Side-chain replacements in a minibinder against a bacterial glyoxalase-like domain-containing protein

Target sequence: MTGKIGNITFDCANPRELSQFWAAVLEYEWQDWPPPLKEQLLASGLTEADLEEKSVAMDPTGVGQRLFFQRVPEGKVAKNRVHLDINPRTDRKATPDEIDAEKDRIVALGATVDHLHDAEWGGLREYHYVMLDPEGNEFCIH

Starting binder sequence: MTERERDRRDAARYARMLAEIERRMKRILRNRLTGAAASSKFLFLLDAWQELRPRWRQIKQRLAQ

Here is the predicted structure of the unmutated complex.
């Protein structure tokens, strides 16, 4: 037996919005509170704002790691030291056209392009986008 | 002990566990607790709630018959 990644956590300013962005990117589902739990927490005196402190996105197939989002008061002040790579396909290396199409889809969801890396050497081509999510977290498409 | 008596005891135990989980989740949310320890604790509580509540409901359903 060996350890597996169980959850990936984002510290963020807007957990619900960011969880919905990443759910759309990965074709996951944003997970609202289970209704009986939500009812109990509100009845106990919590507000809707309290419930917005945390958010979850899950892979409906059960294969991908759960994403957890929690609000923090501090803003981002430096580049991320861990970032995700998004692959448009997993069965073979994506073509530049497939990478461009995925970039366009993800921009339409609320990301921005930081830059494109397109370099050729030794008969090989490096082609990937560096992207920013809606809160400025870096990730790649390749 | 009869099966029905065991079910009443187990339902009461699950109810206490669920209430404690909910109190701890409330504390984390209300106090805006964050960081790696808080996220791990919150996810543990959410997973435990999702595992235990169906067991509690199943026992309650048997007792209502």

The site on this glyoxalase-like protein spans a helical stretch (Pro36 to Glu53), the nearby Trp33, and strands bearing Asn7, Lys54, Arg66, Phe68 and Gln70. The 65-residue binder meets it with two helices and their connecting loop. All structures and binding effects here come from computation rather than experiment. Each round alters the parent, the best design so far, and is judged against it.

Round 1. What does K26R/R30Y do in the binder's first helix?

Result: The pair is predicted to be neutral, and the starting design remains the parent. Like lysine, the binder's Arg26 hydrogen-bonds to the backbone of target Ser44, and it adds a bond to that serine's side chain. Binder Tyr30 rests against target Leu46 as the arginine does, so both positions largely keep their roles.

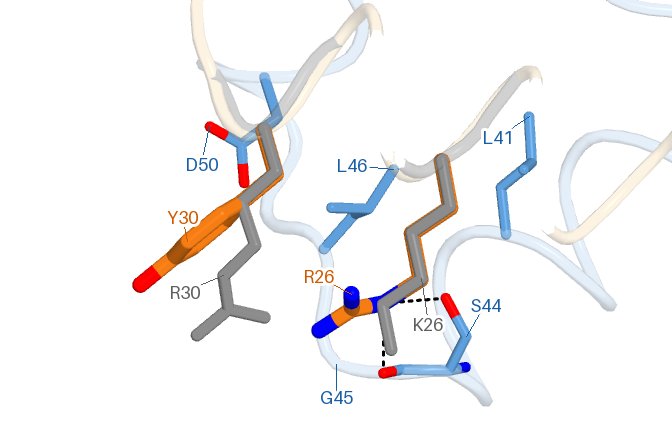
K26R/R30Y near target Ser44 and Leu46, with old side chains in gray, new ones in orange and target residues in blue. Each close-up shows one of several predicted models, with close polar atoms joined by dashes; only those that persist from model to model count as bonds in the text.

Round 2. How does D47Y/W49Y fare in the second helix?

Result: It is expected to reduce affinity and is dropped. In the parent, binder Asp47 forms a salt bridge with target Arg66, while binder Trp49 covers target Pro34, Pro36 and Leu37. The variant cannot be placed reliably, but losing the charge, the broad indole ring or both could account for the decline.

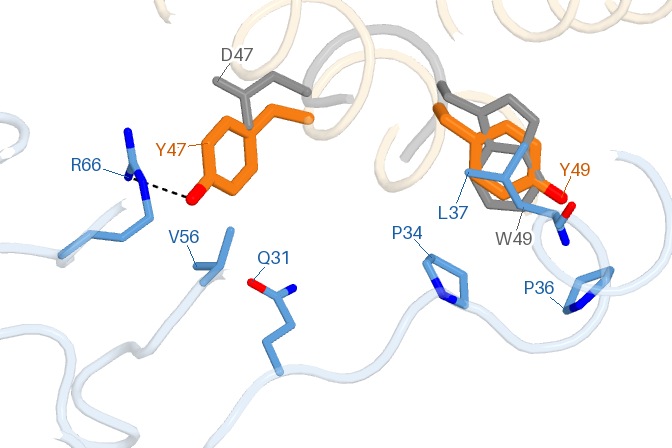
D47Y/W49Y with target Pro34, Pro36, Leu37 and Arg66.

Round 3. What follows from R32P/L43M, in the loop and second helix?

Result: The modelled interface deteriorates, so the parent stands. Binder Pro32 still touches target Glu53 but cannot make arginine's salt bridges to it and Asp50. Binder Met43 keeps target Phe68 and loses Asn7. The binder's loop also gives up contacts with target Lys54 and Val72, perhaps because proline restricts its shape.

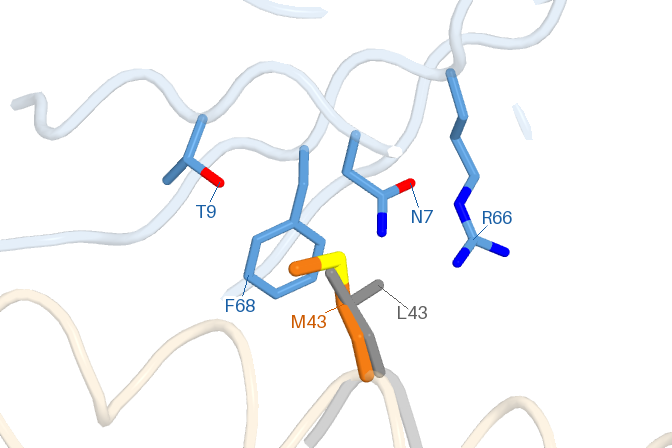
L43M beside target Asn7 and Phe68.

Round 4. What is the effect of L29A/F42P, one replacement in each helix?

Result: This pair is predicted to be severely damaging and is discarded. The parent's Leu29 and Phe42 both lie against target Trp33 and Lys54, and also reach Leu46 and Phe68, respectively. The variant's binding geometry is uncertain. Alanine removes nonpolar bulk and proline tends to break helices, so either could undermine this patch.

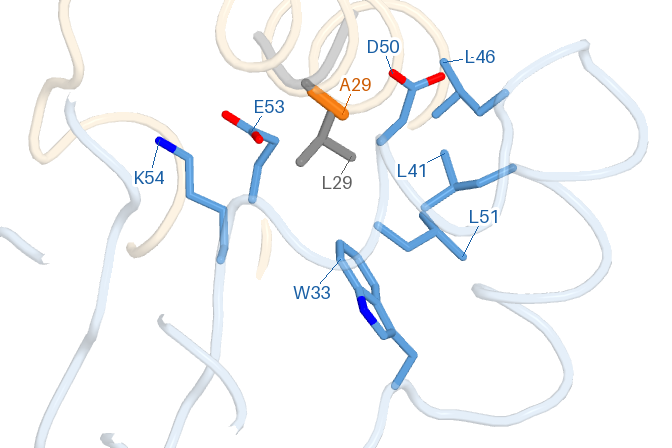
L29A, overlaid on the parent's pose, among target Trp33, Leu46 and Lys54.

Round 5. How does R32K/W49Q compare with the parent?

Result: It is predicted to diminish binding and is not kept. No dependable arrangement of the complex emerges, so any explanation is tentative. Lysine retains the charge that binder Arg32 offers target Asp50 and Glu53, but lacks its forked head. Glutamine at binder position 49 removes the aromatic face that meets the target's prolines.

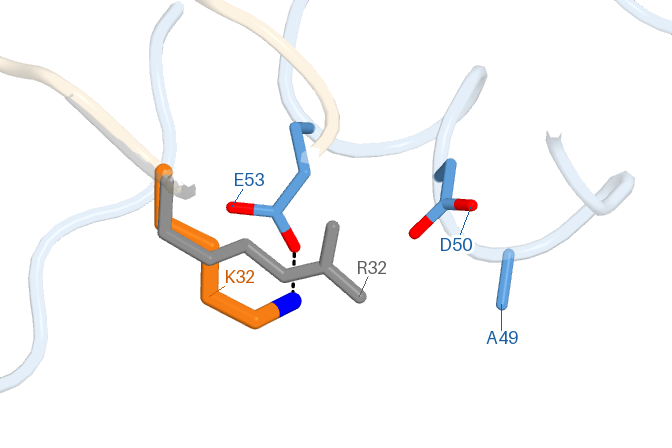
R32K near target Asp50 and Glu53.

Round 6. What happens with M25W/W49V, which moves a tryptophan between helices?

Result: The exchange is predicted to be deleterious, leaving the parent in place. Binder Trp25 keeps methionine's contact with target Leu37 and adds Trp33, but binder Val49 makes no lasting contact. Among other shifts, binder Arg53 loses target Pro36. The new ring apparently cannot compensate for uncovering the proline patch.

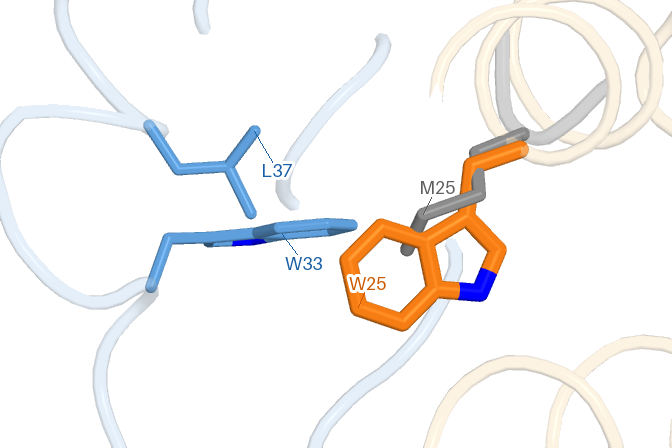
M25W with target Trp33 and Leu37.

Round 7. What comes of K26Y/S39W, an aromatic ring in each helix?

Result: Affinity is expected to fall, and the variant is set aside. The parent's Lys26 bonds to the backbone of target Ser44, and its small Ser39 sits against target Phe68. The rings may be hard to accommodate, but the variant's placement is too uncertain to show why it suffers.

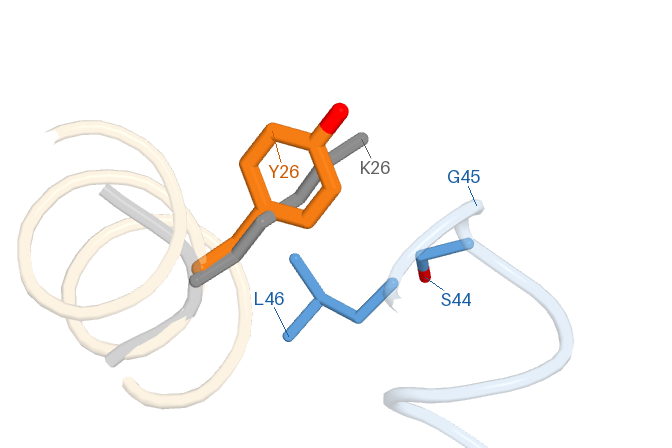
K26Y near target Ser44, Gly45 and Leu46.

Round 8. How does the interface respond to E22G/S39Y?

Result: The pair is predicted to be tolerated, without displacing the parent. Binder Tyr39 extends beyond target Phe68 to Thr9 and Gln70, so a ring can fit here. Binder Gly22 only grazes target Gln40, where glutamate makes fuller contact. The effects may cancel, or both may be small.

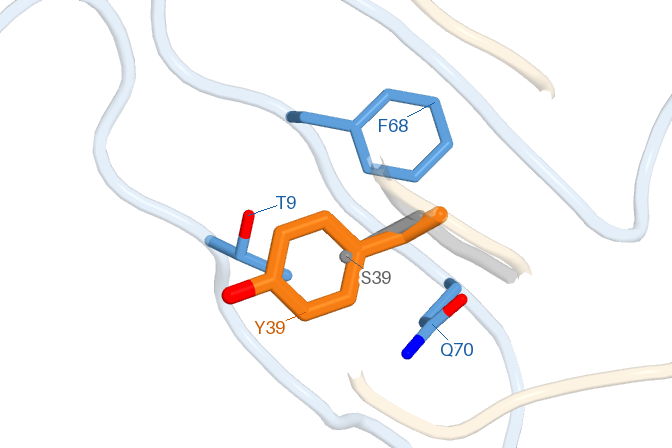
S39Y with target Thr9, Phe68 and Gln70.

Round 9. What do the smaller side chains of E22N/F42V bring?

Result: Predicted binding is about the same, and the parent stays. Binder Asn22 merely brushes target Gln40 and its neighbours. Binder Val42 retains target Lys54 and Phe68 but loses Trp33. Binder Met25 shifts from target Leu37 to Trp33 and Leu41, which may make up for the missing ring.

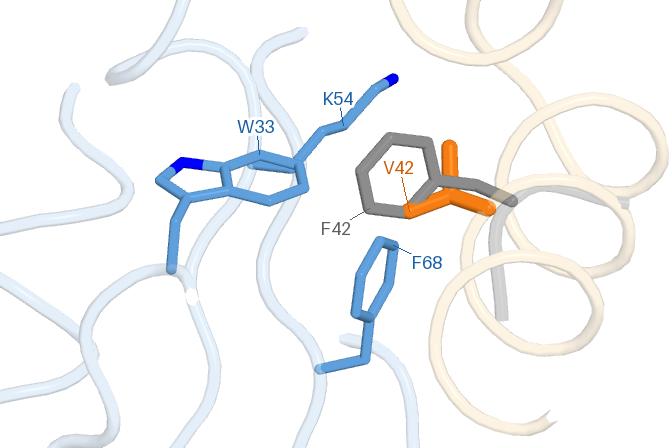
F42V among target Trp33, Lys54 and Phe68.

Round 10. How do the branched side chains of K26V/S39T fare?

Result: They are predicted to boost binding, and this variant becomes the parent. Binder Val26 keeps target Leu46 while giving up the bond to Ser44. Binder Thr39 stays on target Phe68 and now touches and hydrogen-bonds to Gln70, which also bonds to the backbone of binder Thr34. These gains plausibly outweigh the losses, including the backbone bond from binder Leu33 to target Lys54, though neither replacement is tested alone.

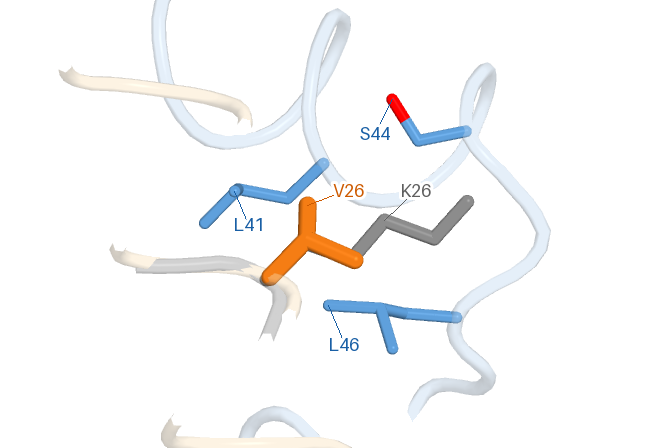
K26V near target Leu41, Ser44 and Leu46.

Round 11. What does F42Y/L43M do at adjacent positions of the second helix?

Result: The modelled interface deteriorates sharply, and the pair is rejected. Binder Tyr42 meets the same target residues as phenylalanine, and binder Met43 adds target Arg66 to Phe68. Target Gln70 loses its bond to binder Thr34 and its packing with binder Thr39. These shifts hardly explain so large a drop, but a hydroxyl in a largely nonpolar patch could be costly.

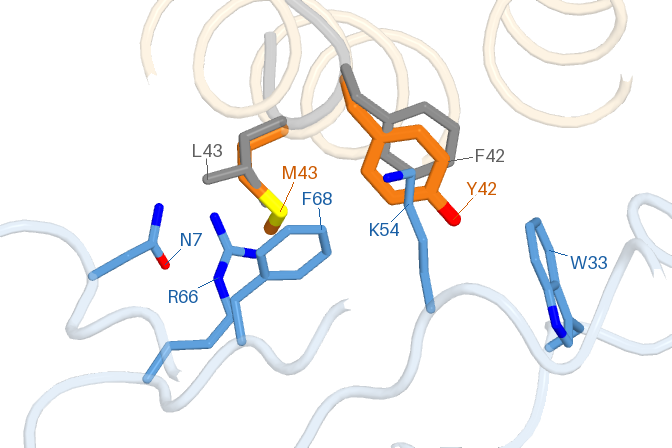
F42Y/L43M with target Trp33, Lys54, Arg66 and Phe68.

Round 12. What is the outcome of V26S/F42Y?

Result: It is expected to reduce affinity greatly, so the parent is retained. Binder Ser26 trades contact with target Leu46 for a hydrogen bond to Ser44, and binder Tyr42 loses target Trp33. Tyr42 is common to this decline and the previous one, which casts suspicion on its hydroxyl without isolating it.

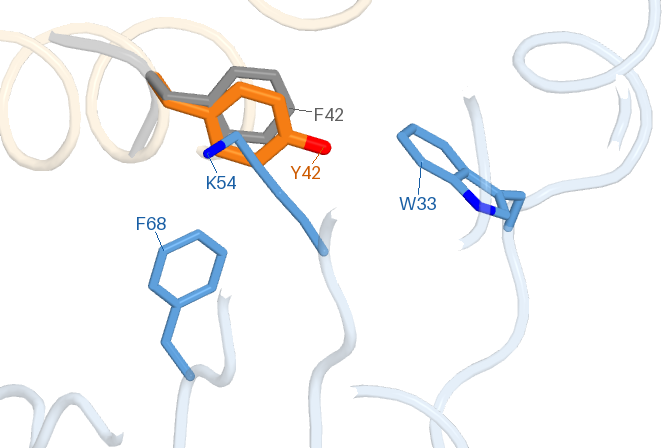
F42Y beside target Trp33, Lys54 and Phe68.

Round 13. How does T39Q/L43Q suit the target's strands?

Result: The glutamines are predicted to be damaging and are not adopted. Binder Gln43 gains a hydrogen bond to target Asn7. Binder Gln39 reaches target Thr9 but leaves Phe68, and target Gln70 loses its bonds to binder positions 34 and 39. A long, flexible amide seems a poor substitute for threonine's closely held hydroxyl.

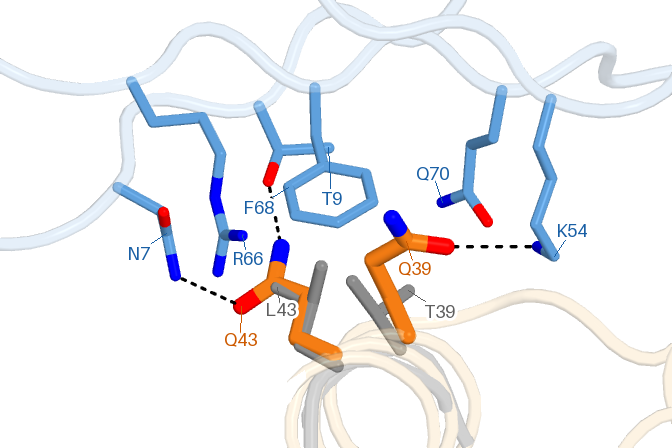
T39Q/L43Q with target Asn7, Thr9, Phe68 and Gln70.

Round 14. Where does T34N/W49F leave the design?

Result: Binding is predicted to diminish, and the parent holds. Binder Asn34 preserves threonine's contacts with target Gln70 and Val72. Binder Phe49 covers target Pro36 and Leu37 but misses Pro34, suggesting that the smaller ring spans too little. Binder Thr39 also loses its packing against target Gln70, so the cost may be shared.

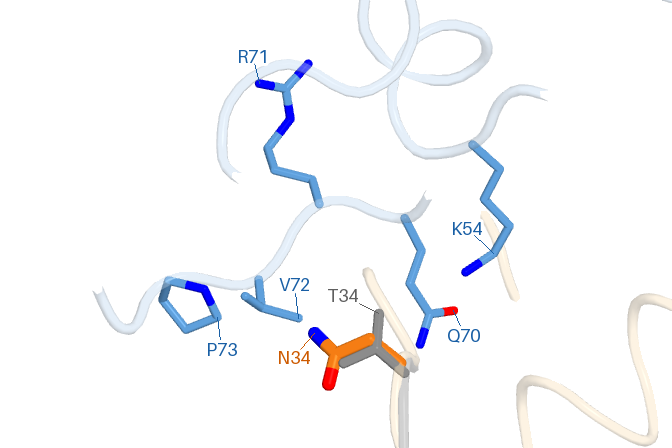
T34N near target Gln70, Arg71 and Val72.

Round 15. What happens with E22A/V26K, which returns lysine to position 26?

Result: The change is predicted to be neutral and is not carried forward. Binder Ala22 touches target Gln40 without glutamate's hydrogen bond, while binder Lys26 regains the bond to the backbone of target Ser44. This hints that Thr39 matters more than Val26 in round 10, although E22A complicates the comparison.

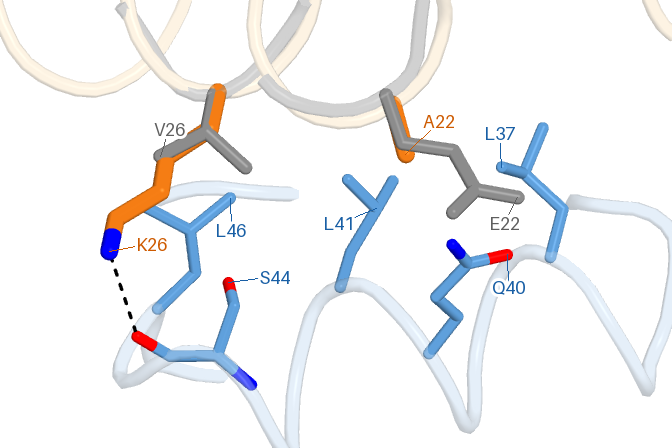
E22A/V26K with target Gln40, Ser44 and Leu46.

Round 16. What is the effect of replacing two threonines in T34V/T39S?

Result: It is predicted to be deleterious, so both threonines stay. Binder Val34 keeps only target Val72, and binder Ser39 only target Phe68. Neither engages target Gln70. Since serine also has a hydroxyl, the methyl group of Thr39 may help orient it for bonding, though Val34 could also shift the loop.

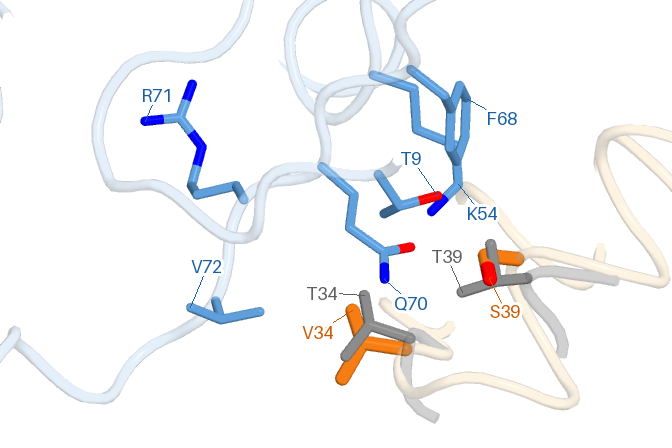
T34V/T39S near target Phe68, Gln70 and Val72.

Round 17. How does E22V/R53Y, removing a charge from each helix, compare?

Result: The modelled interface improves, making this the new parent. Binder Val22 lies against target Gln40 without a hydrogen bond, and that glutamine now bonds to binder Trp49. Binder Tyr53 takes over arginine's contact with target Pro36, and binder Leu29 gains target Leu41. Aromatic rings often pair well with proline, but either replacement could supply the benefit.

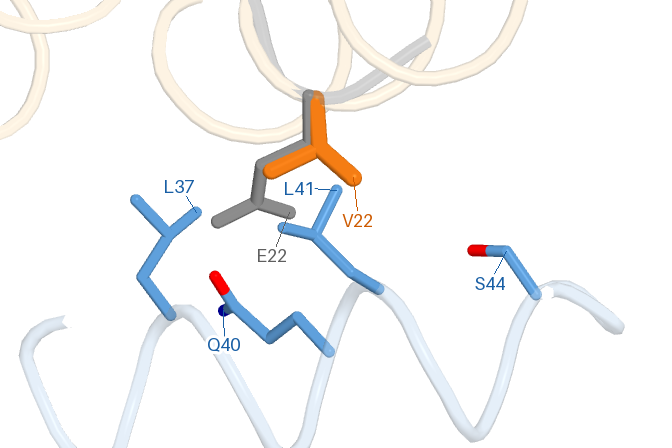
E22V among target Leu37, Gln40, Leu41 and Ser44.

Round 18. What does M25E/R30Y do in the first helix?

Result: It is predicted to diminish binding severely and is dropped. Binder Glu25 still meets target Leu37, but puts a charge against a nonpolar side chain. Binder Tyr30 keeps target Leu46 while losing the bond that this parent's Arg30 makes to the backbone of target Ser44. The bond from binder Trp49 to target Gln40 also disappears. Because R30Y is part of a tolerated pair in round 1, Glu25 is the likelier cause, although the parents differ.

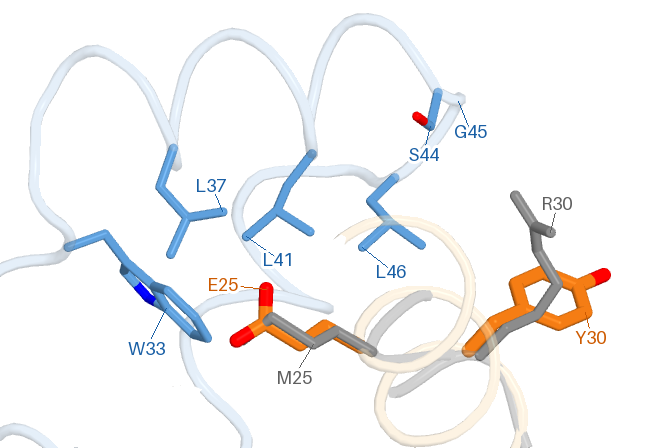
M25E/R30Y with target Trp33, Leu37, Ser44 and Leu46.

The best design overall comes from round 17. It carries E22V/K26V/S39T/R53Y, which together are expected to enhance affinity greatly over the start, and its interface is modelled with confidence.

Final binder sequence: MTERERDRRDAARYARMLAEIVRRMVRILRNRLTGAAATSKFLFLLDAWQELYPRWRQIKQRLAQ

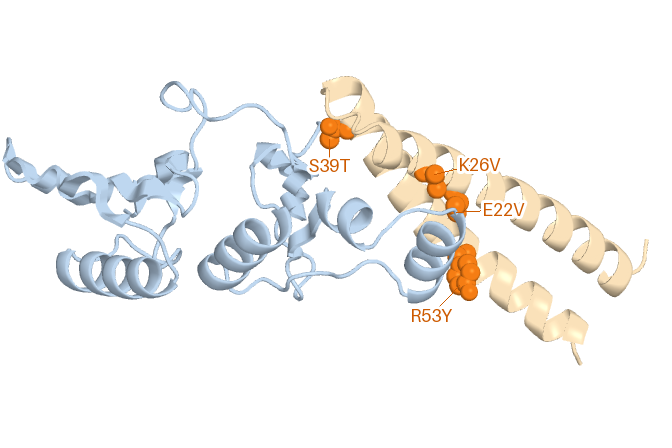
The final complex, with the target in pale blue, the binder in pale orange and side chains that differ from the start as orange spheres.

The predictions favor a nonpolar centre, with binder Met25, Leu29, Phe42 and Leu43 covering the target surface around Trp33, Leu37, Leu46 and Phe68. Valine can be tolerated at binder position 42. The target's proline patch appears to want tryptophan at binder position 49, since every variant lacking it fares worse, and it accepts tyrosine at 53. Binder positions 22 and 26 are more permissive, with valine serving at both.

Around that centre, the models favor matched polar partners: binder Thr39 and the backbone of Thr34 for target Gln70, binder Arg32 for target Asp50 and Glu53, and binder Asp47 for target Arg66. Because the replacements come in pairs, each preference is an inference. On that evidence, a binder should avoid a negative charge at 25, tyrosine or proline at 42, smaller side chains at 29 and 49, and changes that sacrifice the salt bridges or the bonds to target Gln70.